Biochemist: The target is a DUF6745 domain-containing protein from Mycobacterium avium, possibly just one domain of it. Where does the minibinder sit?

Structural biologist: Against a patch of helices, strands and loops, largely toward the target's C-terminus. All structures and binding effects here are computed, with no experimental measurements behind them.

Biochemist: The target sequence is MVCDTPAVLHVEAAAGQHRMHCETGPSVAWSDGWGLYTWHGTSVPRDLIETGWDVERIMAERNAEVRRCAIEKMGWDQFVLAAGLKLIDEADDPGNPGQILRLYDVPRKVLDWPVRVLVAHNATRERDGSRHTFGLTVPTDCRTAVSAAAWCFDLSEKEYRQLERAT

Our 75-residue starting binder is MSEVERKLEELARRAERADSYDEVVEIFREIRRQIESPRKLKIYARYMRDALFESGGDIEIAKRYLRELYRALIQ

What touches what?

Structural biologist: Binder helix 3 lays Tyr44, Ala45, Met48, Arg49, Leu52 and Phe53 around target Phe153. From helix 2, Arg32 and Arg33 form salt bridges with target Glu159 and Asp154, respectively. Each mutant alters the best binder so far, the template, and is compared with it.

Biochemist: How would you classify Arg32Val + Arg33His?

Structural biologist: As strongly affinity-reducing in the prediction, with no reliable placement on the target. Besides its salt bridge, Arg32 hydrogen-bonds to target Asp154's backbone, which a valine side chain cannot do. Histidine is usually uncharged, so both salt bridges are probably forfeited.

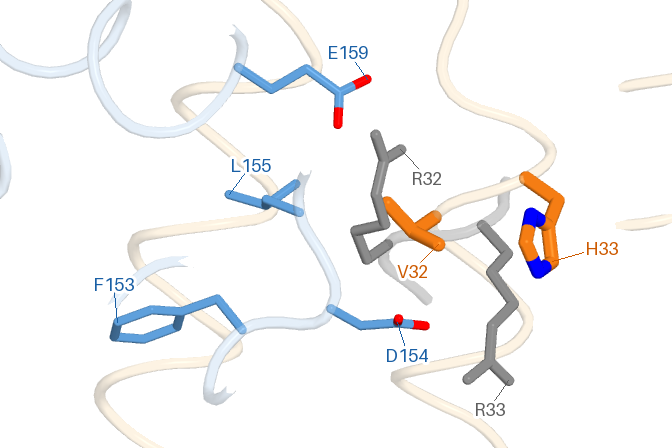
Arg32Val + Arg33His near target Asp154 and Glu159, with old side chains gray, new ones orange and target residues blue. Dashes in these pictures mark polar contacts in a single prediction; the text counts only contacts that most of the models share.

Biochemist: Does Asp19Glu + Ala45Val + Arg46Lys + Arg49Phe weaken the hold?

Structural biologist: No, the predicted hold becomes firmer, making this the template. In helix 3, Val45 keeps alanine's contacts with target Phe153 and Leu163. Phe49 trades arginine's hydrogen bond to target Gly95 for packing against Asn122 and Phe134, while retaining Phe153. Lys46 grazes target Thr124, and loop residue 19 releases target Ala15 and Gly16. Better nonpolar packing may outweigh the losses, which include Arg33's salt bridge, but the pose shifts and no mutation is isolated.

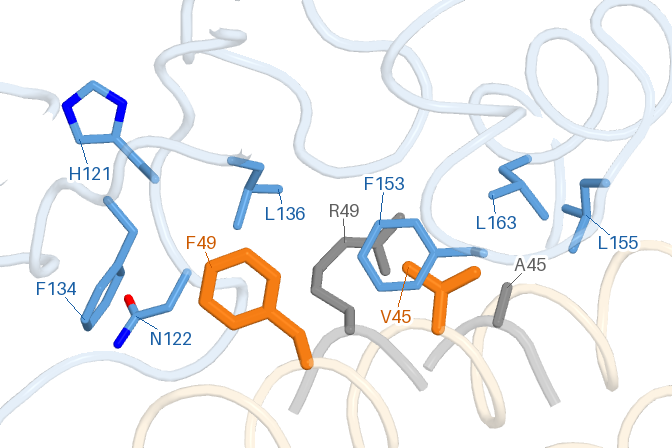
Arg49Phe and Ala45Val with target Phe134, Phe153 and Leu163.

Biochemist: Up, down or flat for Asp22Ala + Lys42Leu?

Structural biologist: Sharply down, by prediction, and no dependable pose emerges. Asp22 in helix 2 and Lys42 in helix 3 hydrogen-bond to the backbone of target Ala15 and Ala166, respectively. Neither nonpolar replacement can do that, which may explain it.

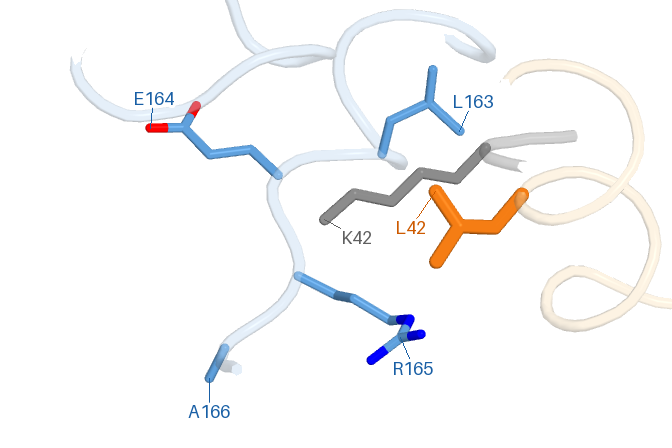
Lys42Leu beside target Leu163 and Ala166.

Biochemist: Which class is Ile35Leu + Glu36Ser + Ile59Leu?

Structural biologist: Predicted affinity-enhancing, so it becomes the template. Loop positions 35 and 36 and helix 4's position 59 make no steady target contact before or after. Lys42 gains a hydrogen bond to target Leu163's backbone, suggesting an indirect effect.

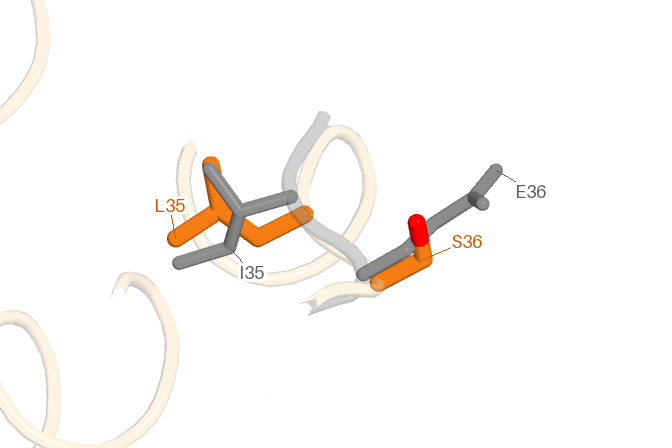
Ile35Leu and Glu36Ser, with no target residue near enough to draw.

Biochemist: Is the hold reduced by Arg39Lys + Leu41Asn + Val45Met + Glu54Asp?

Structural biologist: Yes, the modelled hold is greatly reduced, and the pose differs. These helix 3 positions lose their partners: Leu41 had target Leu155 and Glu159, Glu54 had Asn122 and Phe134, and Arg39 brushed Ala166 and Thr167. Met45 leaves target Phe153 and Leu163 for Pro139. A polar residue at 41 and a longer one at 45 may fit the original surface poorly.

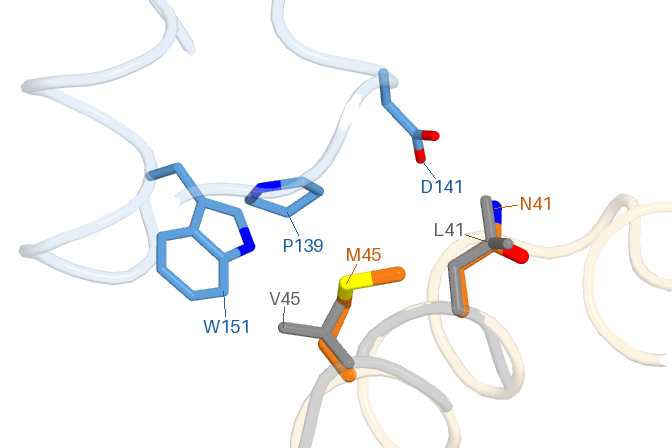
Val45Met and Leu41Asn near target Pro139, Asp141 and Trp151, with the old binder laid onto the new pose.

Biochemist: Which way does Arg33Asn + Pro38Leu + Arg39Gly + Tyr44Val move binding?

Structural biologist: Far down in the prediction, leaving the pose uncertain. Pro38 rests on target Gln162, while the other three touch only lightly. Replacing proline and introducing glycine might unsettle the start of helix 3.

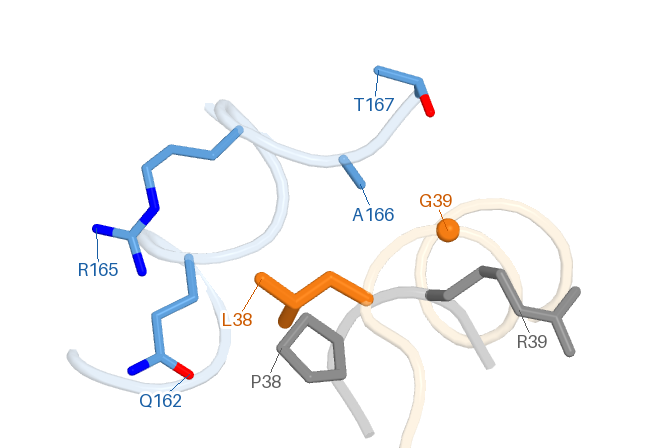
Pro38Leu and Arg39Gly near target Gln162, Ala166 and Thr167.

Biochemist: How does Glu19Leu + Arg39Glu + Tyr44Phe + Phe53Trp classify?

Structural biologist: Neutral, as computed, so the template stays. Trp53 keeps target Leu136 and exchanges Phe134 for Leu118 and Ala120, so that nonpolar patch seems to accept a bigger ring. Glu39 packs against target Thr167 despite the charge reversal. Leu19 and Phe44 make only glancing contacts, like their predecessors.

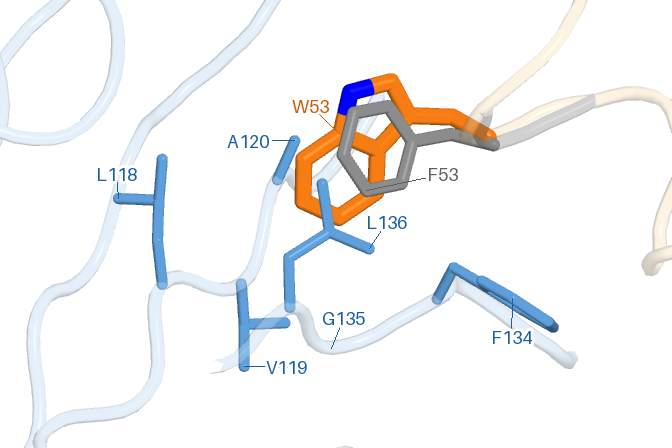
Phe53Trp among target Leu118, Ala120, Phe134 and Leu136, with the old binder laid onto the new pose.

Biochemist: Does Tyr44Ile + Glu54Gln loosen the hold?

Structural biologist: Yes, severely in the model, with no trustworthy pose. Tyr44 only skims target Phe153 and Leu155. Glu54 hydrogen-bonds to target Asn122 but lies near negative Glu126, so glutamine looks harmless. The contacts don't explain this well, though position 44 may prefer a ring to a β-branched side chain.

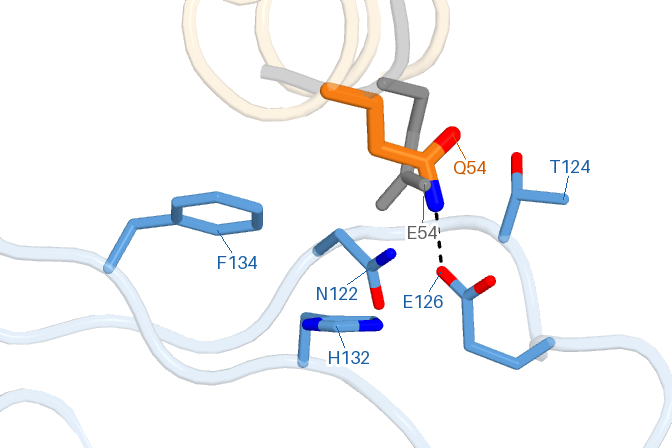
Glu54Gln near target Asn122, Glu126 and Phe134.

Biochemist: Up, down or flat with Arg32Phe + Arg39Lys + Phe49Val + Phe53Leu?

Structural biologist: Predicted steeply down, without a credible pose. Phenylalanine cannot replace Arg32's hydrogen bond and salt bridge, and both binder rings against target Phe134 give way to smaller side chains. Arg39's contact is marginal, but the blame can't be apportioned.

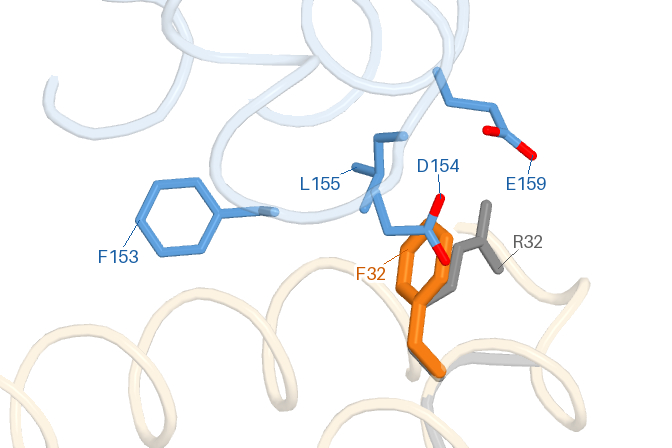
Arg32Phe near target Asp154 and Glu159, with the mutant laid onto the template's pose.

Biochemist: What class does Met1Arg + Leu8Val fall into?

Structural biologist: Affinity-enhancing, by prediction, and it is our new template. Neither the N-terminal residue nor position 8 in helix 1 steadily touches the target in either version. Tyr44 now packs against target Phe153 and Leu155, and Phe49 reaches His121, perhaps through subtle reseating.

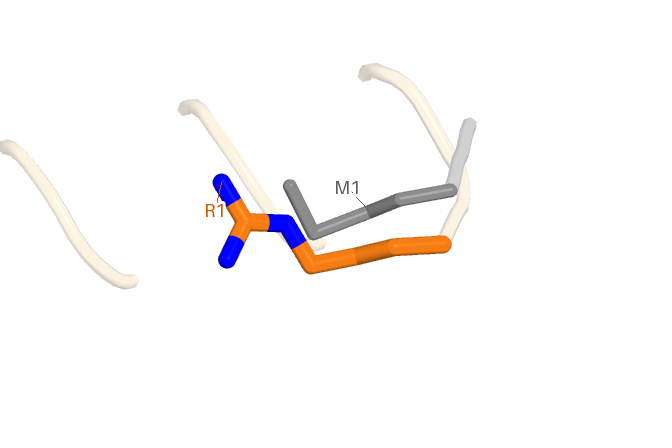
Met1Arg, with no target residue close enough to show.

Biochemist: Does Glu30Met + Asp50Gly + Leu66Met reduce the hold?

Structural biologist: No, the computed hold is firmer, and these are carried forward. The positions, in helices 2, 3 and 4, lack steady target contacts before and after. Tyr44 actually loses target Leu155, and Glu54 its hydrogen bond to Asn122, so the contacts leave the gain unexplained.

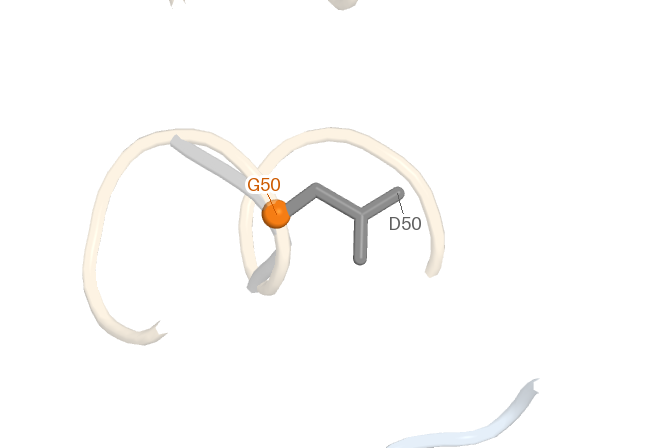
Asp50Gly, with no target residue within drawing range.

Biochemist: Which direction for Gly50Asp + Leu59Ile?

Structural biologist: Down, in the prediction. Both restore starting residues. Position 50 still has no steady partner, Ile59 drops leucine's faint touch on target Ala13, and binder Leu52 loses target Cys152. That suggests these positions matter indirectly, without separating them.

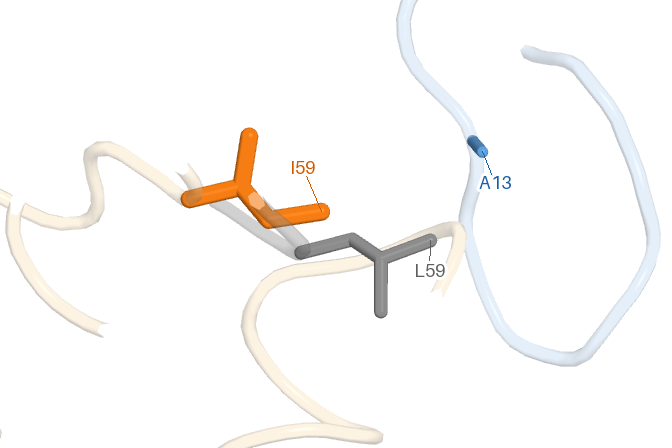
Leu59Ile beside target Ala13.

Biochemist: How would you class Tyr44Trp + Phe53Asn?

Structural biologist: Heavily affinity-reducing, as modelled, with no settled pose. Phe53 covers target Phe134, Gly135 and Leu136, a nonpolar surface ill suited to small, polar asparagine. Tryptophan may also be too bulky where Tyr44 meets target Phe153.

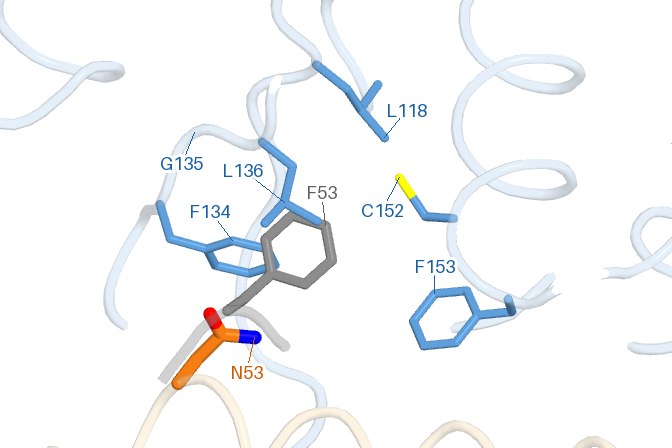
Phe53Asn facing target Phe134, Gly135 and Leu136.

Biochemist: Does the hold suffer with Arg29Tyr + Leu41Phe + Val45Leu?

Structural biologist: Yes, the predicted hold drops greatly, and the placement is unreliable. Arg29 in helix 2 only brushes the target. Leu41 rests on target Leu155, and Val45 nestles among Phe153, Tyr160 and Leu163, so enlarging both plausibly crowds the interface.

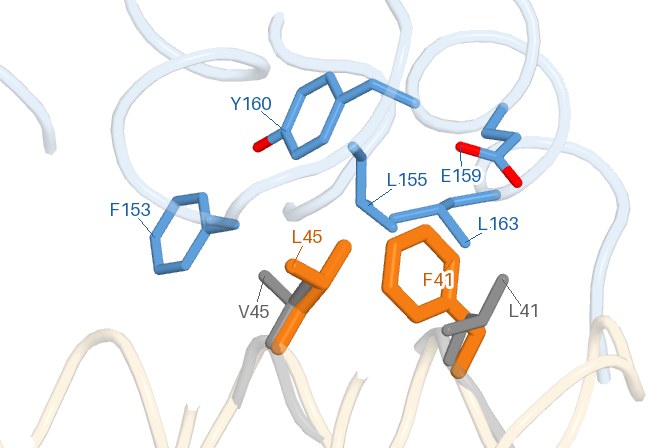
Val45Leu and Leu41Phe near target Phe153, Leu155 and Leu163, with the mutant laid onto the template's pose.

Biochemist: Up, down or flat for Arg29His + Arg32Gly + Lys42Thr?

Structural biologist: Far down, computationally. His29 gains a hydrogen bond to target Cys152's backbone, but Gly32 loses all of arginine's contacts, and Thr42 loses lysine's hydrogen bonds to target Leu163 and Ala166. Binder Leu41 and Tyr44 lose packing too. The two long, positive side chains probably act as anchors.

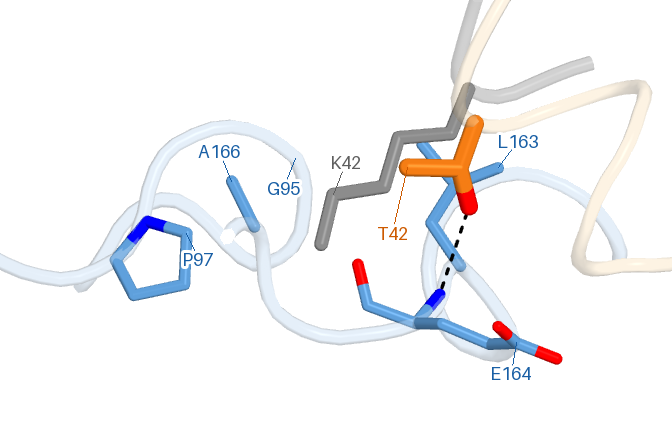
Lys42Thr near target Leu163 and Ala166.

Biochemist: And the class for Arg32Lys + Phe49Arg + Phe53Met + Leu59Val?

Structural biologist: Predicted neutral, so it isn't adopted. Lys32 keeps the backbone hydrogen bond and moves its salt bridge from target Glu159 to Asp154. Arg49 gives up Phe134 but retains Phe153, forms a salt bridge with Asp93, and hydrogen-bonds to Gly95 and Tyr160, all on the target. Met53 still covers target Phe134 and Leu136, while Val59 loses Ala13. The new polar contacts may offset lost ring packing.

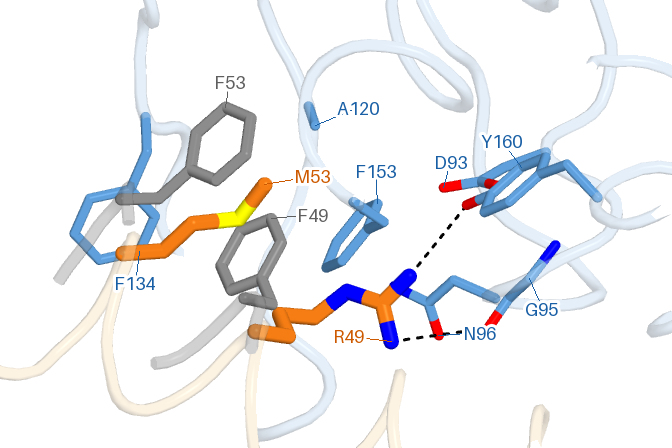
Phe49Arg and Phe53Met with target Asp93, Gly95, Phe134, Phe153 and Tyr160.

Biochemist: Which design is best overall?

Structural biologist: The template completed by Glu30Met + Asp50Gly + Leu66Met. Its predicted binding is far better than the starting binder's, with a confidently modelled interface. Its sequence is RSEVERKVEELARRAERAESYDEVVEIFRMIRRQLSSPRKLKIYVKYMFGALFESGGDLEIAKRYMRELYRALIQ

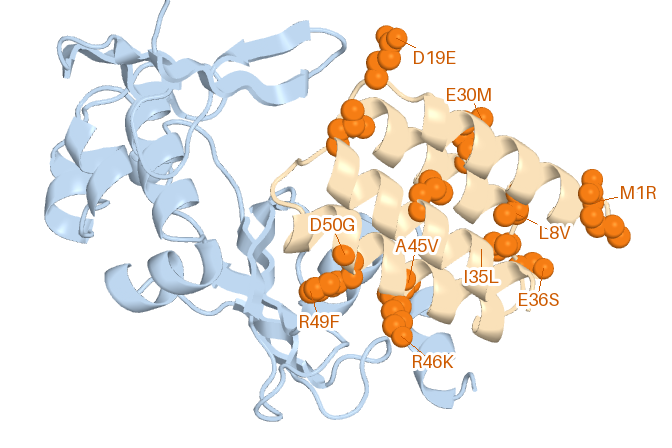
The final complex, with the target pale blue, the binder pale orange and side chains differing from the start as orange spheres.

Biochemist: So what does this target want?

Structural biologist: The predictions favor a largely nonpolar helix 3 face around target Phe153, built from Tyr44, Val45, Met48, Phe49 and Leu52, with Leu41 on target Leu155. Position 45 seems to need something compact, and 44 a tyrosine or phenylalanine. Position 53 suits a large hydrophobic residue against target Leu136, such as phenylalanine, tryptophan or methionine. At 49, arginine appears a workable alternative to the ring.

Beside that core, they favor arginine or lysine at 32 for target Asp154 and Glu159, and Lys42 for the backbone of target Leu163 and Ala166. Avoid removing those charges, enlarging 41 and 45, or putting small polar residues at 41 or 53, and be wary of changing Glu54. Because the mutations come in groups, these single-position preferences remain inferences.